Client: What is the target, and where does the binder sit?

Consultant: It is ribosomal protein L7Ae from Eubacteriales, possibly just one domain. The site spans two helical stretches and neighboring loops. All structures and binding changes here are a model's predictions, not observations.

Client: Here is the target: MSQNRSKSLGTLGLAMKSGNVASGEFLTEQAIRAGTAQLVIVAEDASDNTKKKFRNSCSYYQVPLAIQFDKDTLGNAIGKEFRASLAVLDQGFALAISKNLELEEI

And the starting minibinder, 73 residues long: DEEIIAFLKREISRVWREIRESDNPQFVEKALAVYQALTEAFRDFAASGDARYLREALGHIAEADRLIGKYAQ

Modelled complex:
């Protein structure tokens, strides 16, 4: 794992500790629809249907999207079991995390 | 209108990219506030079709362009 991606995971952990992460497919979608999601991360090993769902939702609502890491890595970064998706709810955290990720075209 | 929506999406993506690529904290702070207002106006326009929200979104794009130009020097 590159040092830059590791920094993004660390920052994600801080965002979770400060109450700025919604995790899991239902809460991620809810945050997108409510306009509170500032960045969405979907695991690379999430199902094709899950990736398609979030590509479509993030395109519709214009929320930055990254498809990176695996479910185990994302869950561990936020102190949870495996997670296919999560939303970062704060602009500052979203900006810092996204600087070291490649974003999907939406 | 589909073409207007596509234009706004491209502009939102461009503004986000400018923010991500900047190392200037004054620009980033101001541009994030404009970006938030722009995305809110976009979503309201996309949901309603109301030209008020389109005018607001265009105004926020213009303000973002002003900030980009000011801090590019």
């Amino acid at each position: 794992m590159s040092q830059n991606r590791s920094k993004s995971l660390g920052t994600l952990g801080l965002a979770m500790k400060s109450g700025n992460v919604a995790s899991g497919e239902f809460l991620t979608e809810q945050a997108i629809r409510a306009g509170t999601a500032q960045l969405v991360i979907v695991a690379e090993d999430a199902s094709d249907n899950t990736k398609k769902k979030f590509r479509n939702s993030c395109s519709y609502y214009q929320v930055p999207l990254a498809i990176q890491f695996d479910k185990d890595t994302l869950g561990n970064a936020i102190g949870k079991e495996f997670r296919a998706s999560l939303a970062v709810l704060d602009q500052g955290f979203a900006l810092a995390i996204s600087k070291n990720l490649e974003l999907e075209e939406i | 209108d589909e073409e207007i929506i596509a234009f706004l999406k491209r502009e939102i993506s461009r503004v986000w990219r400018e923010i991500r690529e900047s190392d200037n904290p004054q620009f980033v702070e101001k541009a994030l506030a404009v970006y938030q207002a722009l995305t809110e106006a976009f979503r309201d326009f996309a949901a309603s079709g109301d030209a008020r929200y389109l005018r607001e979104a265009l105004g926020h794009i213009a303000e973002a362009d002003r900030l980009i130009g000011k801090y590019a020097q």

What does Leu32Phe do?

Consultant: Binder Leu32, on helix 2, packs against target Gln91 and hydrogen-bonds to it through its backbone. The variant ranks far lower, so the start remains the working design. Phenylalanine reaches target Leu95 but loses that bond, and binder Trp16 shifts from Leu95 to target Leu103. The ring probably crowds this patch.

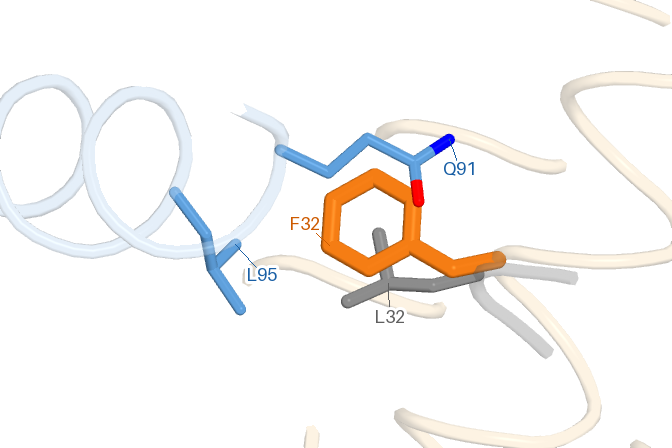
Leu32Phe near target Gln91 and Leu95, with the old side chain gray, the new one orange and target residues blue. Dashes in these pictures mark polar contacts in a single prediction; a bond that most other predictions lack is treated as absent in the text.

Client: How about Lys9His with Ile12Leu?

Consultant: Both helix 1 residues lie against target Gln62, and Lys9 also hydrogen-bonds to target Ser59 and its backbone. The pair ranks far lower. No reliable pose emerges, and neither substitution can be singled out.

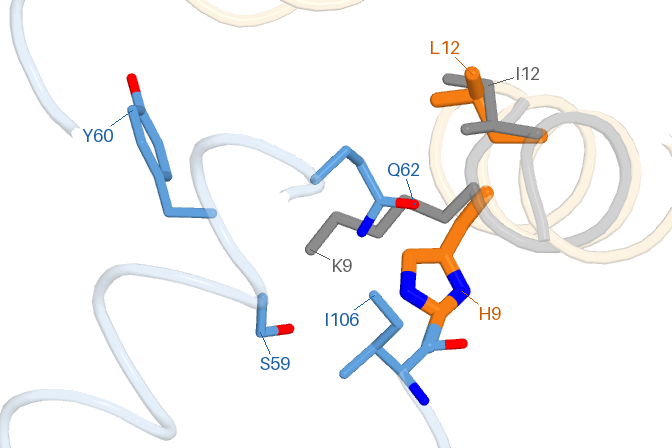
Lys9His and Ile12Leu beside target Ser59, Tyr60, Gln62 and Ile106.

Client: And Arg43Gln?

Consultant: Arg43, on helix 2, hydrogen-bonds to the backbone of target Tyr61. This step ranks much lower. Glutamine keeps that bond, so the contacts don't explain the drop; arginine's charge or reach may matter.

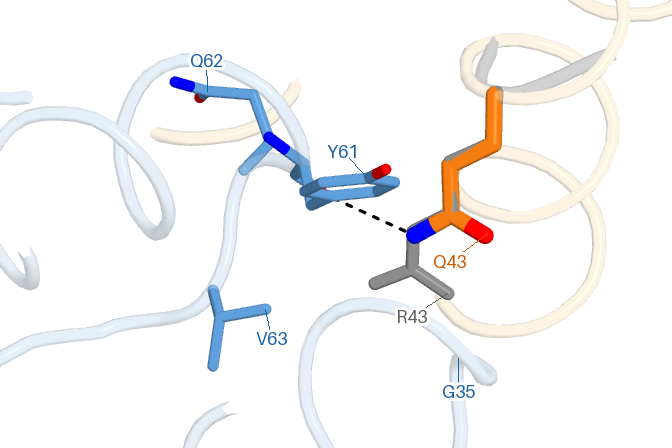
Arg43Gln near target Tyr61, Gln62 and Val63.

Client: What about Trp16Ile plus Arg20Ser?

Consultant: On helix 1, Trp16 covers target Pro64 and Leu95. Arg20 contacts target Leu95 and Leu103 and bonds to the backbones of Ser98 and Leu101. Together the substitutions rank far lower. The pose becomes uncertain, plausibly because shrinking both residues uncovers a hydrophobic patch.

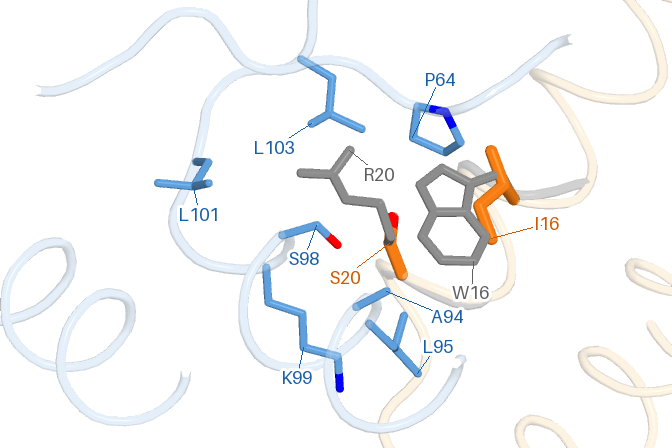
Trp16Ile and Arg20Ser, laid onto the earlier design's pose, near target Pro64, Leu95 and Ser98.

Client: Lys9Ser with Ile19Leu?

Consultant: Lys9 engages target Ser59 and Gln62, while Ile19, also on helix 1, rests on target Leu95. The combination ranks far lower. It has no dependable pose, and this step alone cannot separate the two effects.

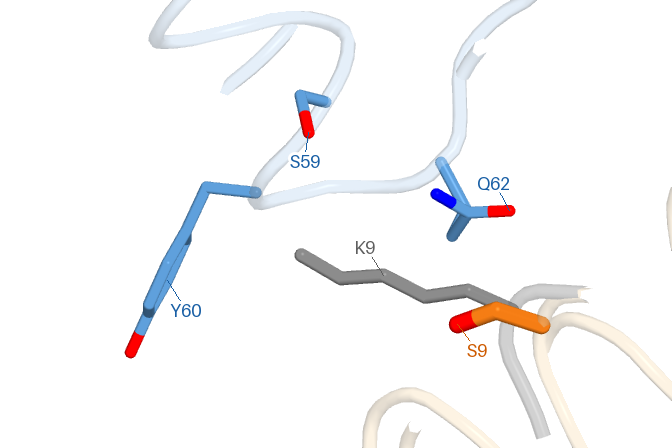
Lys9Ser beside target Ser59, Tyr60 and Gln62.

Client: What happens with Arg20Asn?

Consultant: Arg20 stretches over target Leu95 and Leu103 and bonds to the backbone nearby. Its replacement ranks far lower. The model cannot place the binder confidently; a short polar side chain probably covers those leucines poorly.

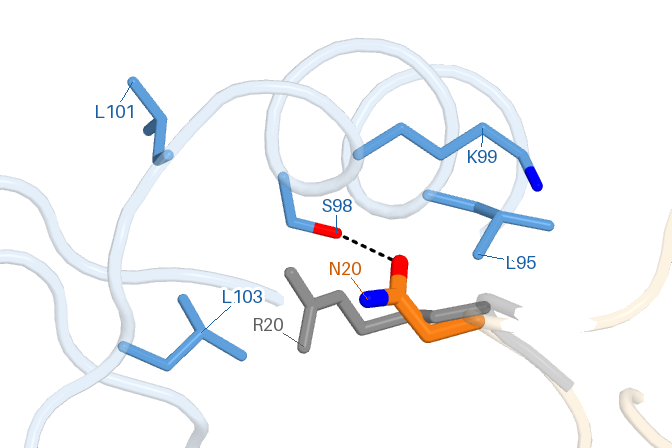
Arg20Asn near target Leu95, Ser98, Leu101 and Leu103.

Client: And Lys9Gln?

Consultant: Lys9 bonds to target Ser59 and leans on Gln62. Glutamine ranks lower. It keeps the Gln62 contact but bonds to the target's Tyr60 backbone instead. Binder Phe42 leaves Gln62, and binder Arg43 swaps the target's Tyr61 backbone for those of Ile32 and Arg33, suggesting a less favorable seating.

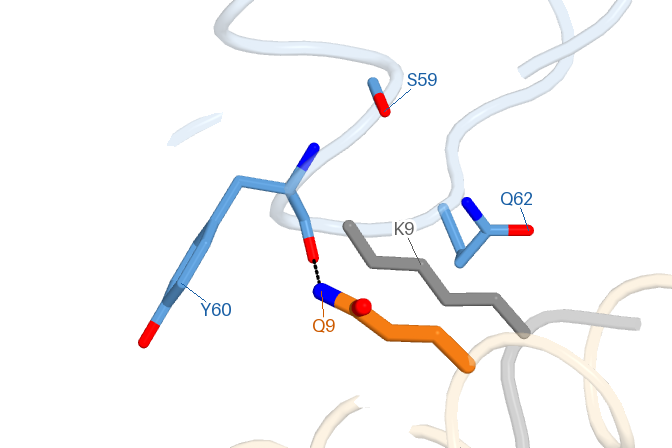
Lys9Gln beside target Ser59, Tyr60 and Gln62.

Client: What does Ile19Leu do alone?

Consultant: Ile19 sits against target Leu95. The variant ranks higher and becomes the working design. Leucine only grazes target Leu95 and Lys99, but binder Ser22 gains a backbone hydrogen bond to Lys99, so the end of helix 1 may settle better. This implicates Lys9Ser in the earlier pair's drop.

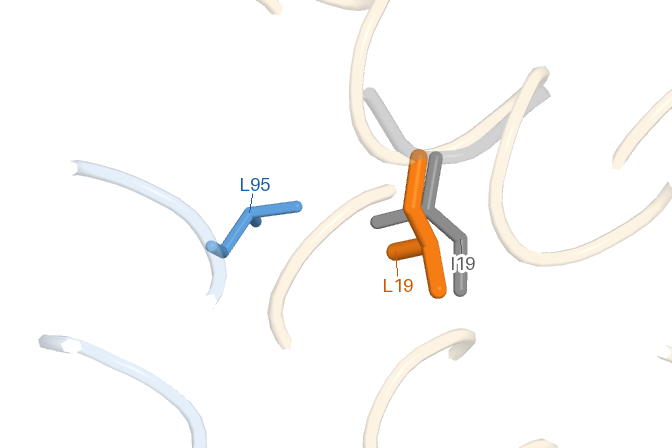
Ile19Leu next to target Leu95.

Client: How does Phe42Tyr fare?

Consultant: Phe42, on helix 2, packs against target Gln62. Tyrosine ranks higher and is carried forward. It retains that packing and adds a hydrogen bond to the target's Tyr60 backbone, presumably through its hydroxyl.

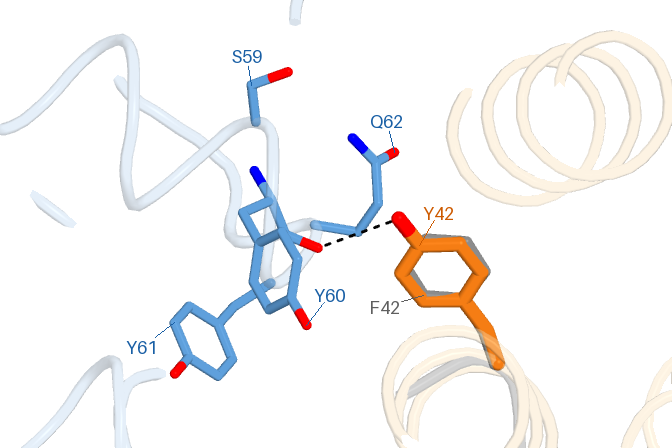
Phe42Tyr beside target Tyr60, Tyr61 and Gln62.

Client: Val28Ile?

Consultant: Val28, on helix 2, just brushes target Leu95. The rank is about the same, so valine stays. Isoleucine packs against Leu95, and binder Asp23 forms a salt bridge with target Lys99, but the extra contacts bring no clear predicted benefit.

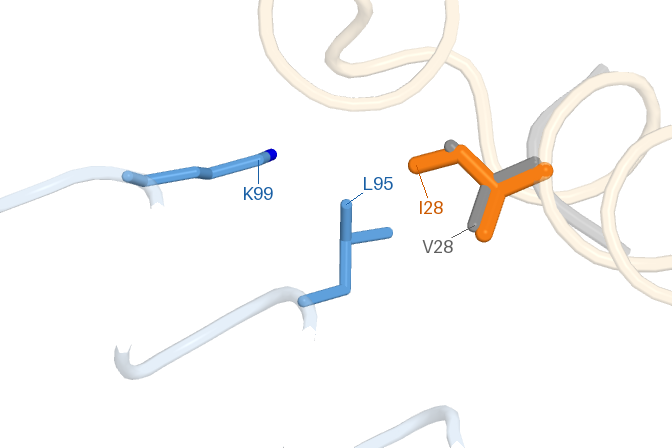
Val28Ile near target Leu95 and Lys99.

Client: What about Arg43Leu?

Consultant: Arg43 bonds to the target's Tyr61 backbone. Leucine ranks lower. It packs against Tyr61, but its side chain cannot hydrogen-bond. Since glutamine kept the bond and also fell, arginine probably offers more than that bond.

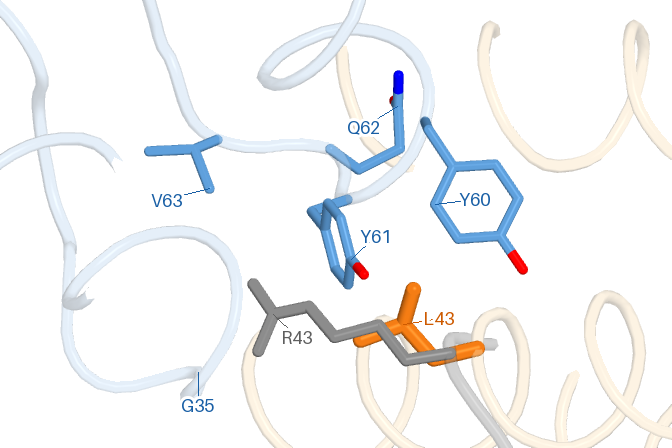
Arg43Leu near target Tyr60, Tyr61 and Gln62.

Client: And Leu19Ala?

Consultant: In the working design, Leu19 now packs against target Leu95. Trimming it ranks lower. Alanine hardly reaches Leu95, and binder Ser22 loses its bond to target Lys99, so leucine's bulk and shape seem to support both contacts.

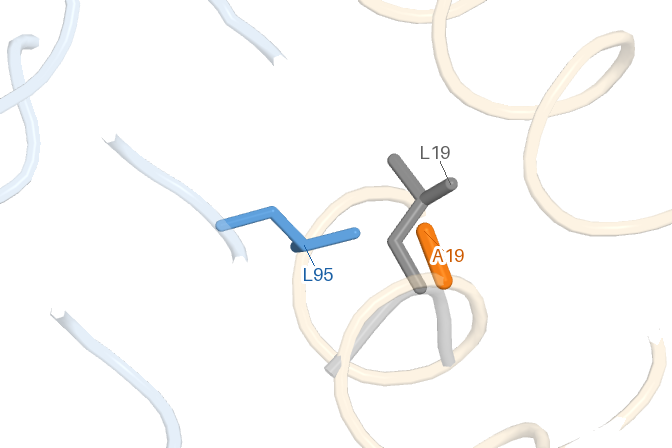
Leu19Ala next to target Leu95.

Client: How about Arg20Ile with Ala46Arg?

Consultant: Arg20 lies over target Leu95, Ser98 and Leu103, bonding to the Ser98 and Leu101 backbones. Ala46, on helix 2, skims target Tyr60. The pair ranks higher, and both join the working design. Ile20 packs against target Leu95, Ser98 and Lys99, and its backbone bonds to Lys99; Arg46 lies against Tyr60. Binder Trp16 adds a contact with target Ser98, and binder Tyr42 one with target Tyr61. Better packing at both ends is plausible, but neither substitution can claim the credit alone.

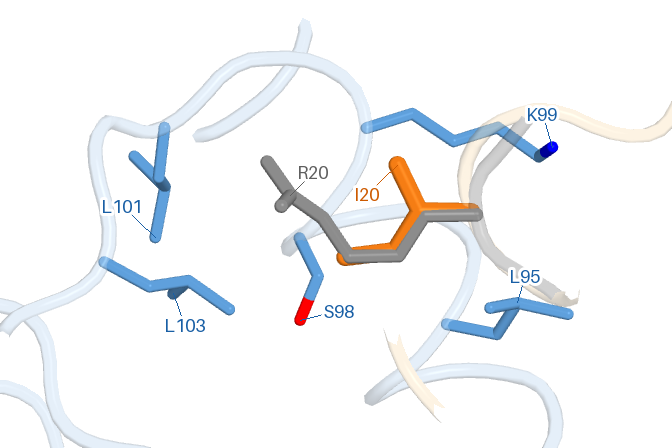
Arg20Ile near target Leu95, Ser98 and Lys99.

Client: What does Tyr42Gln do?

Consultant: Tyr42 bonds to the target's Tyr60 backbone and packs against Tyr61 and Gln62. This variant ranks far lower. Glutamine scarcely meets Gln62, while binder Leu32 and Gln36 lose their bonds to target Gln91, and binder Arg43 its bond to Tyr61. The ring likely steadies helix 2.

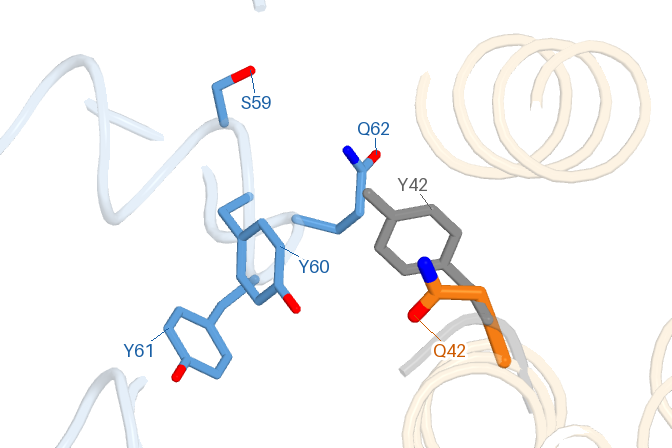
Tyr42Gln beside target Tyr60, Tyr61 and Gln62.

Client: Lys9Val?

Consultant: Lys9 hydrogen-bonds to target Ser59 and touches Gln62. With valine, the design ranks lower. Only the Gln62 packing survives, suggesting that lysine's reach to Ser59 matters.

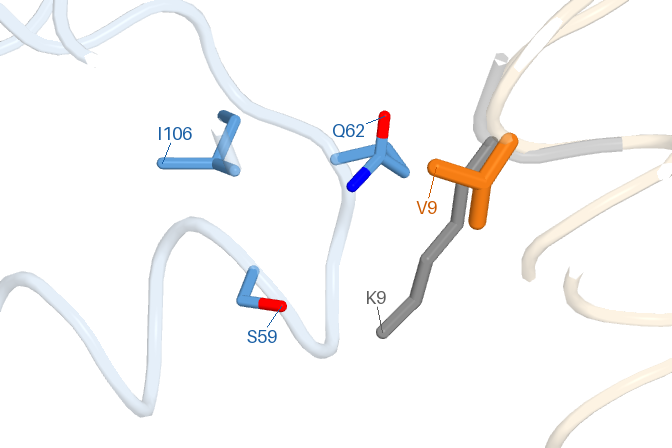
Lys9Val near target Ser59, Gln62 and Ile106.

Client: And Arg46Met?

Consultant: Arg46 rests against target Tyr60. Methionine ranks roughly level, and arginine stays. The packing persists, so the charge appears dispensable here.

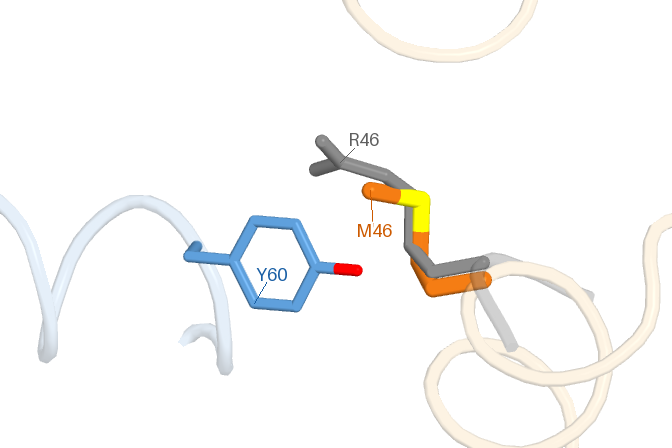
Arg46Met next to target Tyr60.

Client: What about Tyr42Leu?

Consultant: Tyr42 spans target Tyr60, Tyr61 and Gln62. Leucine ranks much lower. It holds only Gln62, and binder Leu32 loses its bond to target Gln91. Binder Lys9 and Ser13 gain bonds to Gln62, and binder Arg46 to the Tyr60 backbone, but these apparently cannot replace the ring and hydroxyl.

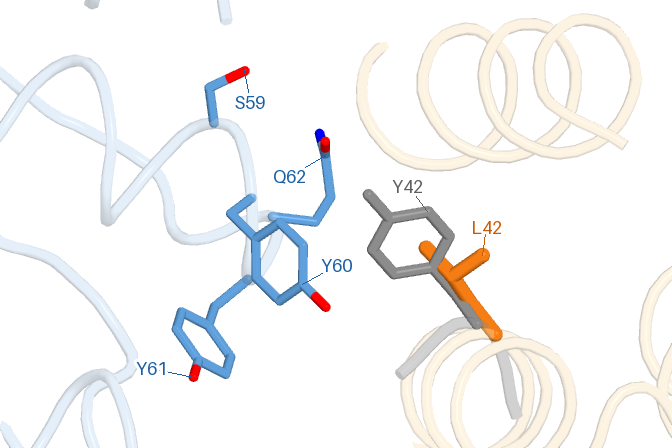
Tyr42Leu beside target Tyr60, Tyr61 and Gln62.

Client: Leu32His with Arg43Gln?

Consultant: Leu32 packs against target Gln91 with a backbone bond, and Arg43 bonds to the target's Tyr61 backbone. Combined, the substitutions rank far lower. Gln43 keeps its bond. His32 touches target Gln91 and Leu95 but loses the backbone bond, as phenylalanine did, and binder Leu19 leaves Leu95. Arg43Gln alone already fell sharply, so histidine's share is unclear.

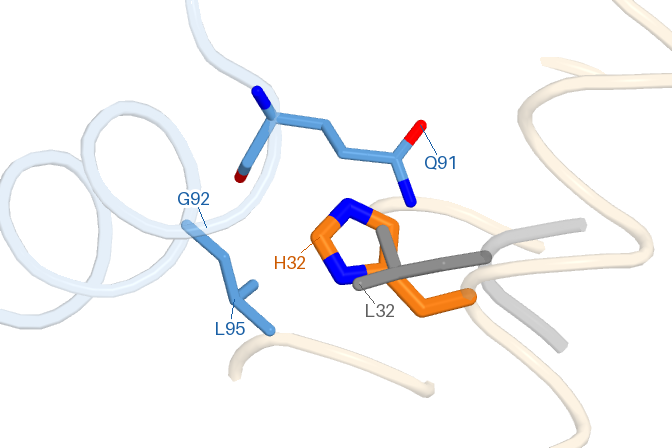
Leu32His near target Gln91, Gly92 and Leu95.

Client: And Ser22Phe?

Consultant: Ser22, in the loop after helix 1, bonds through its backbone to target Lys99. The rank hardly moves, so serine stays. Phenylalanine makes no lasting target contact, and binder Leu19 slips off target Leu95, while binder Arg46 gains a bond to the target's Tyr60 backbone. These changes may offset each other.

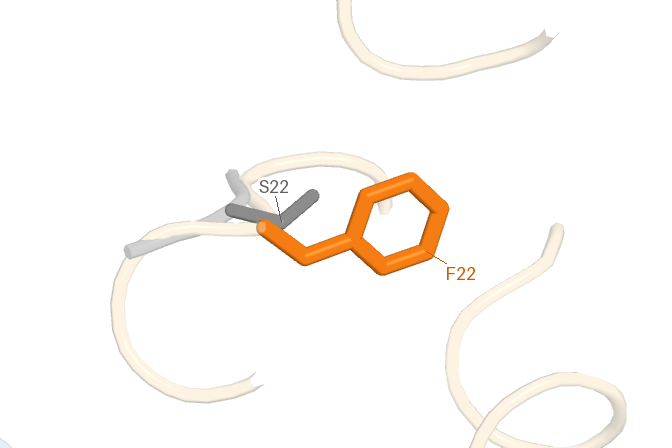
Ser22Phe, with no target residue close enough to be drawn.

Client: Which design is best overall?

Consultant: The one carrying Ile19Leu, Arg20Ile, Phe42Tyr and Ala46Arg. It ranks far higher than the start, with a confidently predicted interface: DEEIIAFLKREISRVWRELIESDNPQFVEKALAVYQALTEAYRDFRASGDARYLREALGHIAEADRLIGKYAQ

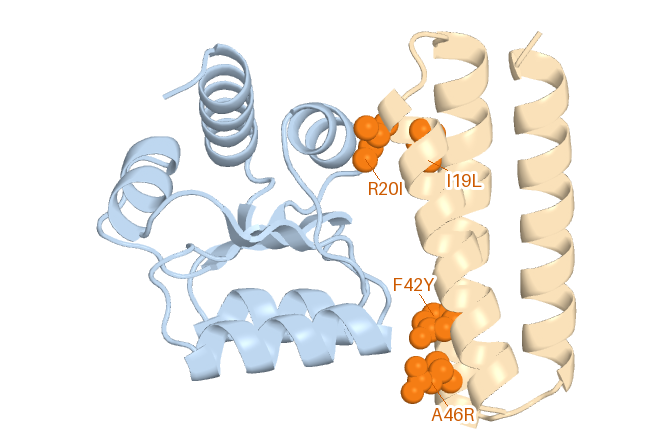
The final complex, with the target pale blue, the binder pale orange and side chains that differ from the start as orange spheres.

Client: So what does this target want from a binder?

Consultant: The predictions favor covering two patches. At target Ser59 to Gln62, they favor binder Tyr42 for its ring and hydroxyl, with long, positively charged Lys9 and Arg43 hydrogen-bonding nearby. Binder Ile12 adds packing, and position 46 accepts arginine or methionine against target Tyr60.

Around target Leu95, they favor hydrophobic cover from binder Trp16, Leu19 and Ile20, although Trp16 and Ile20 were only examined in paired substitutions. Binder Leu32 and Gln36 hold target Gln91.

They disfavor losing the ring at binder position 42, replacing Lys9 or Arg43, putting phenylalanine at 32, shrinking 19 to alanine, or placing a short polar residue at 20. Added bulk at 22 or 28 brings no clear predicted gain.